# Antibody substitutions against 4a-hydroxytetrahydrobiopterin dehydratase

The target is 4a-hydroxytetrahydrobiopterin dehydratase from Saccharomycetales incertae sedis.

Target sequence: MINKISKIPPIKLTSQQITGNLIGLRNWVCKDNNTSISKDFNFKNFEDTWSFLTKISMRSHLIGHHPTIVNTYNKVNLKLTTHDCNGLSDIDFKMAKKFDDYYKNYE

Starting antibody Fv, numbered sequentially along each chain: VH: EVQLVESGGGLVQPGRSLRLSCTTSGFTFNVFIISWFRQAPGKGLEWVGFIRIKADDNTAEYAAFVKGRFTISRDDSRSIAYLQMTSLKPEDTAVYYCSRMTMVFRKVDYWGQGTLVTVSS VL: DILMTQTPLSLSVTPGQPASISCKSSQSLADWIGWIYLYWYLQKPGQSPQLLIYEASDRASGVPERFSGSGSGTDFTLKIRRVEAEDVGVYYCMQTKQTPFTFGQGTKVEIK

Computed backbone of the complex, before any changes:
């Protein structure tokens, strides 16, 4: 399936743009001097946790944009950044929202 | 509470000018795009244009029917956006709404109550 | 320009019965990441539009669960599981994929 034909080089967002995009997200916070965004996720059990991790891993690979994932048992931290622009781009925010959409099934 | 309130509508003759104001409160104005829409009596909704944030040089885009007659501006210090209308025509008669729009997601989530502009002889 | 076509243009519904509104776009409303720039609004009589659904299927805050959106690509549907008297008004789909932003013609929903 096609997933990279229309990839445009990412443009680094300014602090004003980052602030605006965070308003549309729930519980994502800036880290690393506004170069990344991060969120903690909690689950009922390990089976749900790994089901979630499976979904986000597949989506991340399809898009070609991978978060840093830290998991212990039923807790997951996700961190998004765009290395190509040494900061945050619109890709990070769209992926963050997609991860939030997956998480709705586990809340 | 997020609020947008349009003002400045009224009855004007064809060819005249009118400036609408969109006064906002309850949110961080300077990080939202402000979009204007209109609705002629008994008709559907129509996009007029929007103005980007300062980080995007306050650039604006307009629907084709505007043809340089309308100008959107913003004053971030007062949290107000403006729609300057010139060379008004009877077909510009409508209720005008301002709204806020998010940048990446382009979600228009809150609308004002609208202000009626009537253009007639 | 992206043409948005709504059907039907008018609906008369018995209270408690379901309603379904179709919106078709002349081109895909999805971007390369899969975000869908399709929105549904309800304009109740004498009121400004209110957001019901964003990204084709996500309910806005405070919107009752009886409202649901679905679809992808160019074909989208808004459903009301059990129509209530307060649901009367005109429903619009809108796209923000590209300027000019465009609306469907609207679907007037009435109680019979």
């Amino acid at each position: 399936m096609i997933n990279k034909i229309s990839k445009i080089p990412p443009i680094k967002l300014t602090s004003q743009q980052i602030t605006g995009n965070l308003i549309g997200l729930r519980n994502w916070v800036c880290k690393d001097n506004n170069t990344s965004i991060s969120k903690d996720f909690n689950f009922k059990n390990f089976e749900d946790t790994w089901s979630f991790l499976t979904k986000i891993s597949m989506r991340s690979h399809l898009i070609g944009h991978h978060p840093t994932i830290v998991n212990t048992y039923n807790k997951v931290n996700l961190k998004l950044t765009t290395h190509d622009c040494n900061g945050l781009s619109d890709i990070d925010f769209k992926m963050a929202k997609k991860f939030d959409d997956y998480y709705k099934n586990y809340e | 509470e997020v609020q947008l309130v349009e003002s400045g509508g009224g009855l004007v003759q064809p060819g005249r000018s009118l400036r609408l104001s969109c006064t906002t409160s309850g949110f961080t104005f300077n990080v939202f795009i402000i979009s204007w829409f209109r609705q002629a009596p008994g008709k559907g909704l129509e996009w007029v244009g929007f103005i980007r944030i300062k980080a995007d040089d306050n650039t604006a885009e307009y629907a084709a029917f505007v043809k340089g007659r309308f100008t959107i501006s913003r004053d971030d210090s007062r949290s107000i956006a403006y729609l300057q209308m010139t060379s008004l025509k009877p077909e510009d008669t409508a209720v005008y709404y301002c709204s806020r729009m998010t940048m990446v997601f382009r979600k228009v989530d809150y609308w004002g109550q609208g202000t009626l502009v009537t253009v007639s002889s | 320009d992206i043409l948005m076509t709504q059907t039907p243009l008018s609906l008369s519904v018995t209270p408690g019965q379901p309603a379904s509104i179709s919106c078709k776009s002349s081109q895909s409303l999805a971007d390369w990441i899969g975000w869908i720039y399709l929105y549904w609004y309800l304009q109740k009589p004498g009121q400004s539009p209110q957001l019901l659904i964003y990204e084709a299927s996500d309910r806005a805050s405070g919107v009752p669960e009886r409202f649901s959106g679905s679809g992808s690509g160019t074909d989208f549907t808004l459903k009301i599981r059990r129509v209530e008297a307060e649901d009367v008004g005109v429903y619009y789909c809108m796209q923000t994929k590209q300027t000019p932003f465009t609306f469907g013609q609207g679907t007037k929903v009435e109680i019979k």

The structures and binding effects described here may be plausible, but all are computed rather than measured.

## Variant 1

Q: What does light-chain W35->F do in CDR-L1?

A: The calculation favors it, and it becomes the incumbent. Tryptophan lay against target K97, whereas phenylalanine lies against target K94. Light-chain E55 trades its closeness to the like-charged target D101 for a salt bridge with K97, and heavy-chain F105 reaches target G24. The smaller ring may let these charges settle more comfortably.

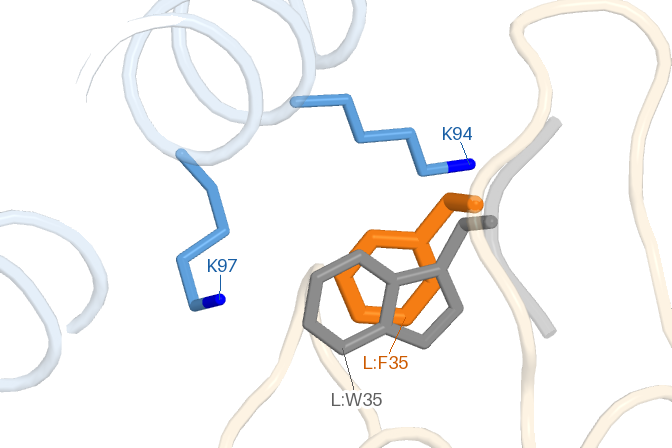
Light-chain W35->F near target K94 and K97, with the old side chain gray, the new one orange and target residues blue. These views use one predicted model apiece and draw its polar contacts as dashes; only those that persist from model to model count as bonds in the text.

## Variant 2

Q: What comes of pairing heavy-chain A55->I in CDR-H2 with heavy-chain F105->P in CDR-H3?

A: The pair is predicted to be severely damaging, and no reliable complex emerges. A55 sat against target T14, Q16 and Q17, while F105 covered target G24, L25, F93 and K97. Isoleucine might crowd the first site, and proline removes a broad ring while constraining the backbone. Either could be responsible.

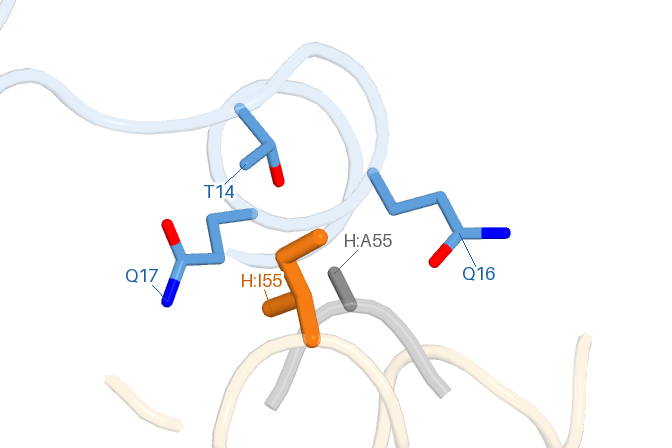
Heavy-chain A55->I with target T14, Q16 and Q17.

## Variant 3

Q: How do heavy-chain F32->R in CDR-H1 and light-chain D31->Y in CDR-L1 fare together?

A: They are strongly disfavored by the calculation, which cannot place the antibody with confidence. F32 rested on target I23, and D31 formed a salt bridge with target K94. Putting a charge beside a hydrophobic residue and taking one from an ion pair could both be costly.

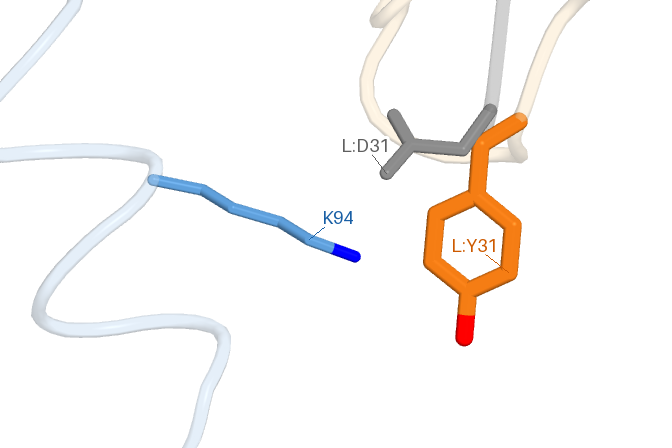
Light-chain D31->Y beside target K94.

## Variant 4

Q: Does heavy-chain K54->R in CDR-H2 make a difference?

A: It is predicted to be tolerated without gain, so the incumbent stays. Both side chains are long and positive, and both only graze target Q16.

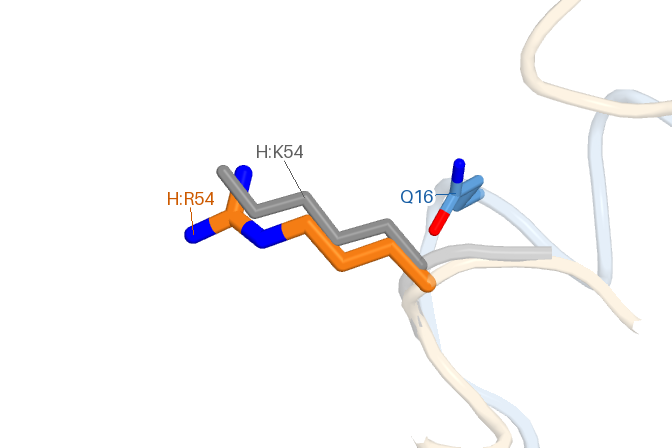
Heavy-chain K54->R near target Q16.

## Variant 5

Q: What happens with heavy-chain M103->S in CDR-H3?

A: This substitution is predicted to be advantageous and is carried forward. Methionine leaned on target Q17, while serine hydrogen-bonds to target N21. Heavy-chain F105 loses its contact with target G24. A small hydroxyl group probably suits this amide-rich helix face better than a long nonpolar side chain.

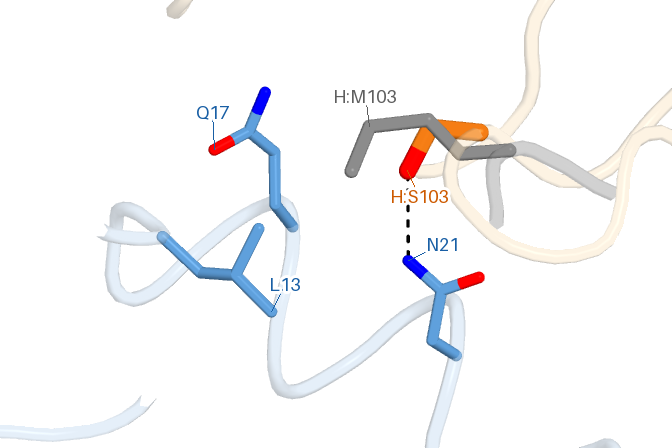
Heavy-chain M103->S with target L13, Q17 and N21.

## Variant 6

Q: How does the calculation treat heavy-chain N30->S in CDR-H1?

A: It is essentially indifferent, and N30 is retained. The hydrogen bond to target Q16 comes from this residue's backbone, so serine supplies it too. Neighboring heavy-chain V31 picks up contact with Q16, to no evident benefit.

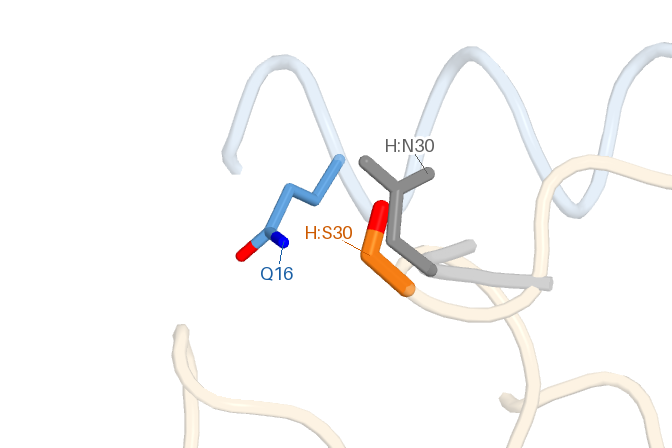
Heavy-chain N30->S beside target Q16.

## Variant 7

Q: What is the effect of light-chain Y37->K in CDR-L1?

A: The predicted damage is severe, and the binding orientation becomes uncertain. Tyrosine hydrogen-bonded to target K94. A lysine cannot accept that bond and would bring one positive charge toward another, a likely explanation for the result.

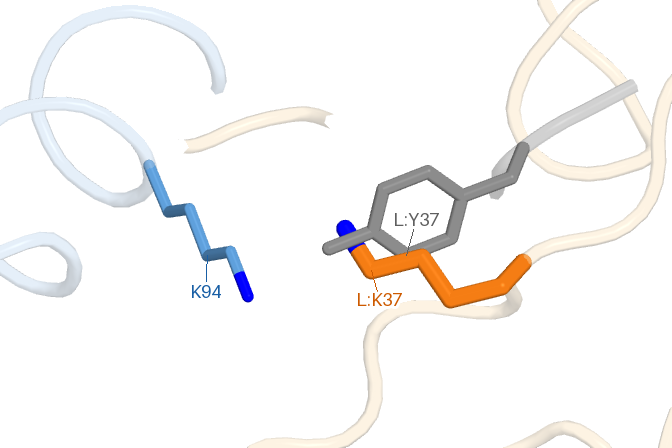
Light-chain Y37->K beside target K94.

## Variant 8

Q: What follows from heavy-chain I53->L in CDR-H2 together with light-chain G34->E in CDR-L1?

A: The calculation favors the pair, and both enter the incumbent. Leucine rests on target Q16 and Q17, as isoleucine did. Glycine hardly reached target R59, but glutamate forms a salt bridge with it. That charge pairing is the more obvious explanation, although neither substitution is tested alone.

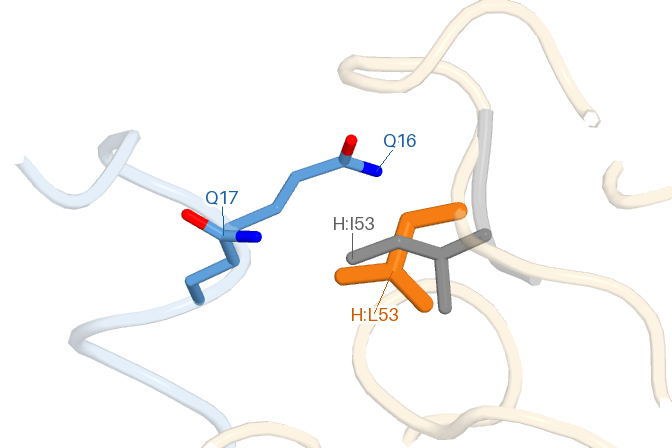
Heavy-chain I53->L with target Q16 and Q17.

## Variant 9

Q: Does heavy-chain T102->S in CDR-H3 matter?

A: The prediction is neutral, leaving the incumbent in place. Threonine brushes target G20 and N21, and serine brushes only N21. The missing methyl group apparently contributes little.

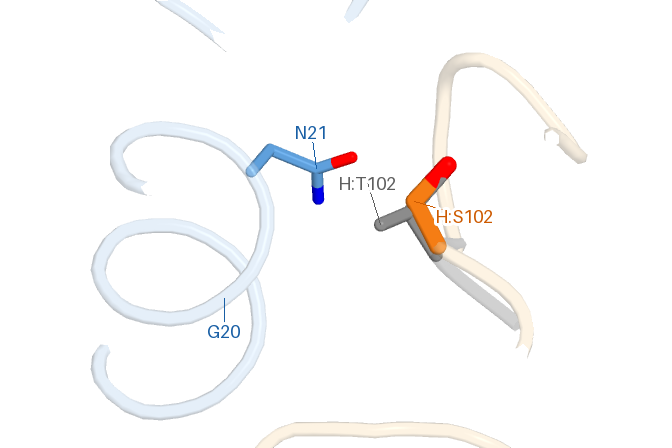
Heavy-chain T102->S near target G20 and N21.

## Variant 10

Q: How does heavy-chain A55->E in CDR-H2 combine with light-chain Y37->R in CDR-L1?

A: The combination is heavily disfavored by the calculation. Glutamate keeps alanine's contacts and adds hydrogen bonds to target T14 and the backbone of target S15 and Q16. Arginine, however, gives up tyrosine's bond to target K94 and finds no lasting partner. Light-chain E55 and D58 lose salt bridges to target K97 and K104, respectively, and heavy-chain F105 leaves target L25. Given variant 7, a positive charge at light-chain 37 is the likelier cause.

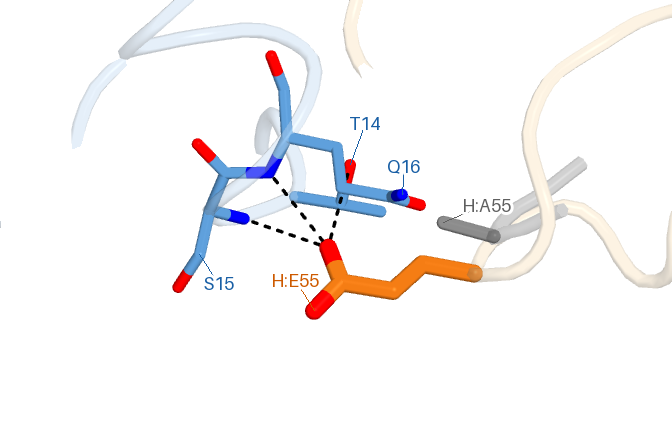
Heavy-chain A55->E with target T14, S15 and Q16.

## Variant 11

Q: What if heavy-chain T102->S is joined by light-chain W32->D in CDR-L1?

A: The pair is predicted to be tolerated but does not displace the incumbent. Serine again just skims target N21. Tryptophan covered target I8, I63 and I91, whereas aspartate only grazes target S6. Meanwhile, light-chain I33 gains a backbone hydrogen bond to target R59, and light-chain E34 settles against that arginine. These gains may offset the lost hydrophobic contact.

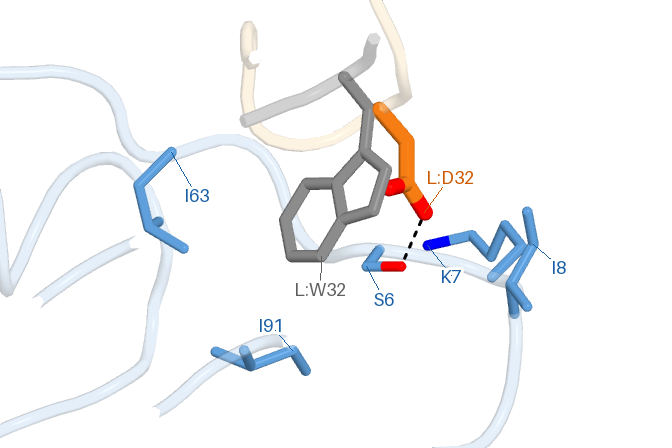
Light-chain W32->D with target S6, K7, I8, I63 and I91.

## Variant 12

Q: What does light-chain A56->G change in CDR-L2?

A: The predicted outcome hardly shifts, and alanine stays. Neither residue makes lasting contact with the target. Light-chain W32 slips off target I8 without apparent cost.

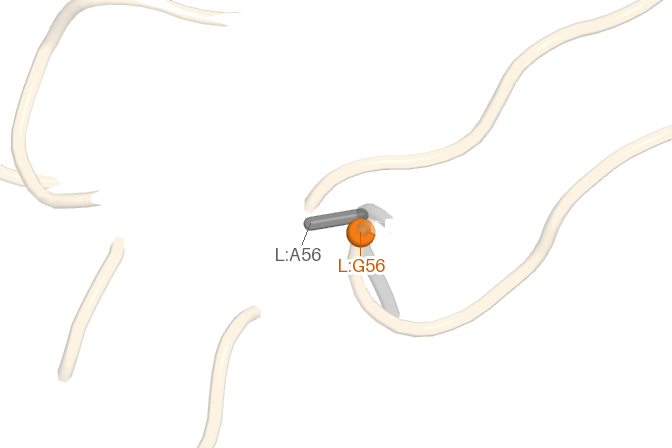
Light-chain A56->G, with no target residue close enough to be drawn.

## Variant 13

Q: How do heavy-chain I33->Y in CDR-H1 and heavy-chain T102->S and K107->R in CDR-H3 perform together?

A: The set is predicted to be advantageous and becomes the incumbent. Neither I33 nor K107 held on to the target. Now tyrosine grazes target Q17, and arginine hydrogen-bonds to the backbone of target G24, while serine stays marginal at target N21. Light-chain I33 and E34 gain contacts with target R59, and light-chain E55 lies against target K97, though heavy-chain D56 loses its hydrogen bond to Q17.

Arginine is well suited to bonding with a backbone carbonyl, and T102->S alone was neutral. Even so, the gain cannot be assigned to one substitution.

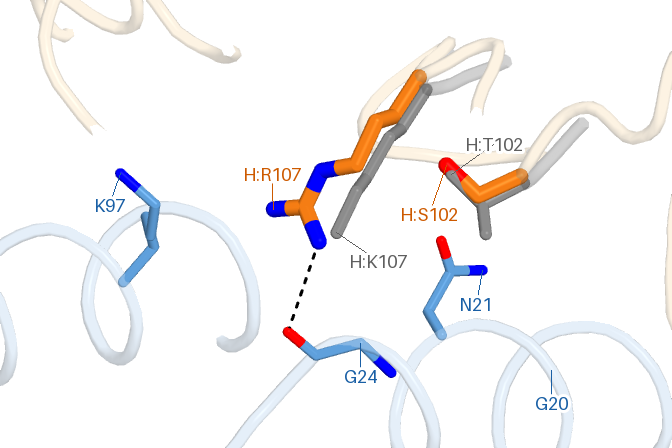
Heavy-chain T102->S and K107->R with target G20, N21, G24 and K97.

## Variant 14

Q: What results from light-chain D31->Y in CDR-L1, Y54->H in the framework and D58->E in CDR-L2?

A: The calculation strongly disfavors them. At position 31, the salt bridge to target K94 gives way to contact with target I8. Histidine loses the contact Y54 had with target K97. Glutamate keeps the bridge to target K104 and stays near the like-charged target D101, but drops the bridge to K97. Light-chain F35 also leaves K97, and heavy-chain R107 loses its bond to target G24. A looser hold on K94 and K97 plausibly explains the result, though the individual effects are unresolved.

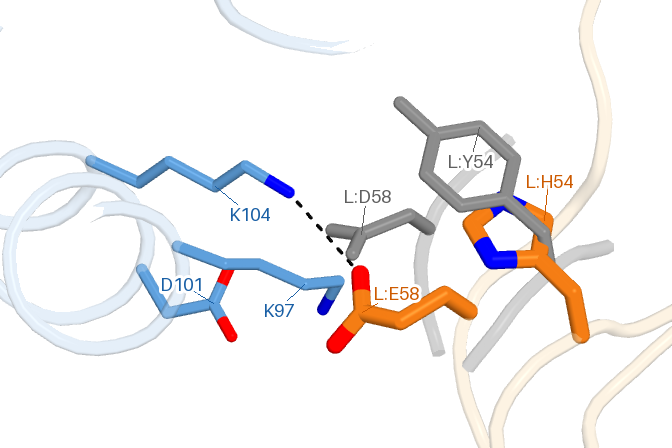
Light-chain D58->E and Y54->H with target K97, D101 and K104.

## Variant 15

Q: What is the outcome of heavy-chain F105->Y in CDR-H3?

A: Tyrosine is predicted to be tolerated, with no clear advantage, so phenylalanine remains. Either ring lies against target L25, F93, K94 and K97. Tyrosine adds a hydrogen bond to the backbone of F93, while light-chain F35 loses contact with K97. The shared ring seems to matter more than the hydroxyl.

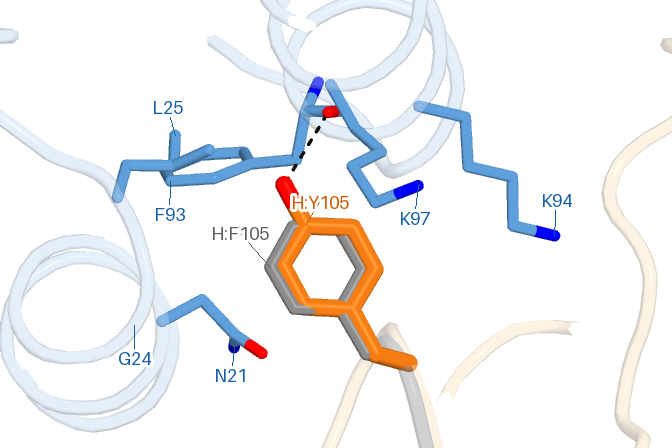
Heavy-chain F105->Y with target N21, G24, L25, F93, K94 and K97.

## Variant 16

Q: What happens when heavy-chain S103->K in CDR-H3 accompanies light-chain F35->H in CDR-L1?

A: The pair is predicted to be highly damaging. Lysine exchanges serine's hydrogen bond to target N21 for contact with target Q17 and a salt bridge to target D90. Histidine only skims target K94 and K97, where phenylalanine sat firmly. Some contacts appear elsewhere, but heavy-chain V104 leaves target L13, and light-chain W32 and E55 stop resting on target I8 and K97, respectively. Either a long side chain at 103 or a small polar ring at 35 could be unsettling the fit.

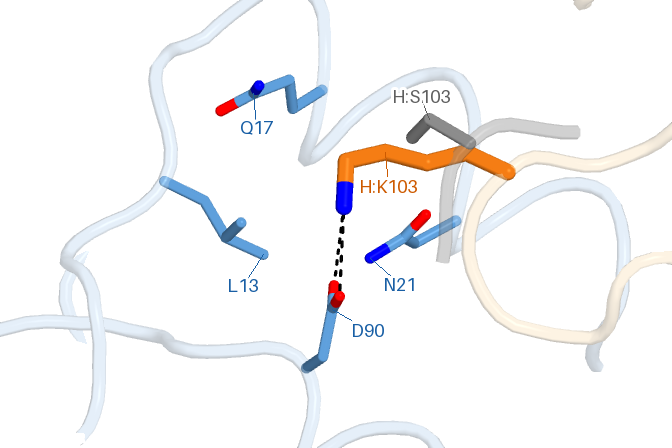
Heavy-chain S103->K with target L13, Q17, N21 and D90.

## Variant 17

Q: How does heavy-chain R107->Y in CDR-H3 compare with the incumbent?

A: It is disfavored by the calculation and is not kept. The hydrogen bond to the backbone of target G24 disappears, and tyrosine merely brushes target K97. Light-chain F35 leaves K97, and light-chain E55 again approaches the like-charged target D101. This suggests that arginine's reach and hydrogen bonding are useful here.

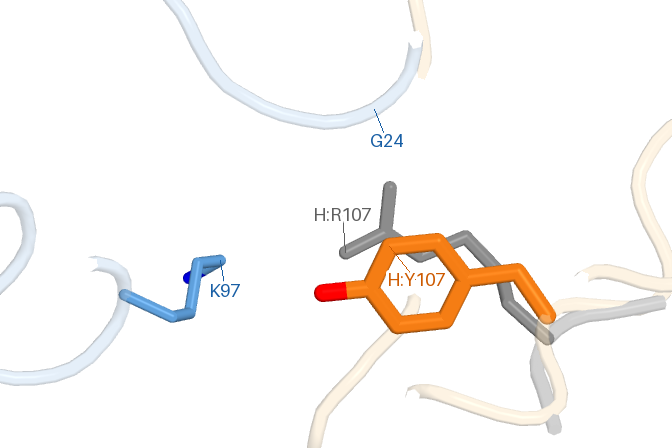
Heavy-chain R107->Y with target G24 and K97.

## The final design

Variant 13 is the best overall. It is strongly favored over the start by the calculation, and its interface is confidently modelled. It carries heavy-chain I33->Y, I53->L, M103->S, T102->S and K107->R, with light-chain G34->E and W35->F.

Final sequence: VH: EVQLVESGGGLVQPGRSLRLSCTTSGFTFNVFYISWFRQAPGKGLEWVGFIRLKADDNTAEYAAFVKGRFTISRDDSRSIAYLQMTSLKPEDTAVYYCSRMSSVFRRVDYWGQGTLVTVSS VL: DILMTQTPLSLSVTPGQPASISCKSSQSLADWIEFIYLYWYLQKPGQSPQLLIYEASDRASGVPERFSGSGSGTDFTLKIRRVEAEDVGVYYCMQTKQTPFTFGQGTKVEIK

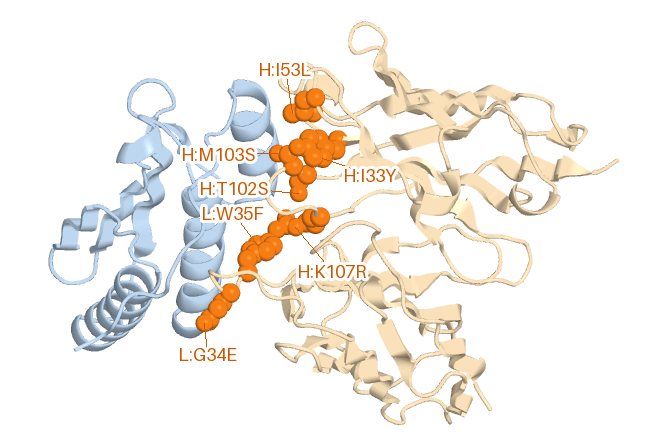
The whole final complex, with the target pale blue, the binder pale orange and side chains that differ from the start as orange spheres.

## What this target wants from a binder

The predictions favor surrounding the target's helical K94 and K97 with aromatic rings and acidic side chains. Rings can lie along a lysine's hydrocarbon stem, while acids and hydroxyls meet its charged tip. On the light chain, F35 and Y54 provide the rings, Y37 hydrogen-bonds to K94, and D31 and D58 form salt bridges. Light-chain E34 adds an acidic partner for target R59.

On the heavy chain, the predictions favor a small polar residue at 103 facing target N21, phenylalanine or tyrosine at 105 against target L25 and F93, and arginine over tyrosine at 107 near target G24. Heavy-chain V104, V31, F32, L53 and A55 supply further nonpolar contact, though their separate contributions are untested. Heavy-chain 30, 54 and 102 and light-chain 56 accept conservative changes, and even light-chain W32 appears replaceable.

The clearest thing to avoid is a positive charge at light-chain 37. Proline at heavy-chain 105, tyrosine at light-chain 31 and histidine at light-chain 35 or 54 also warrant caution, although each appears only in disfavored combinations. New hydrogen bonds or salt bridges do not improve predicted binding in the variants that also loosen the hold on target K94 and K97.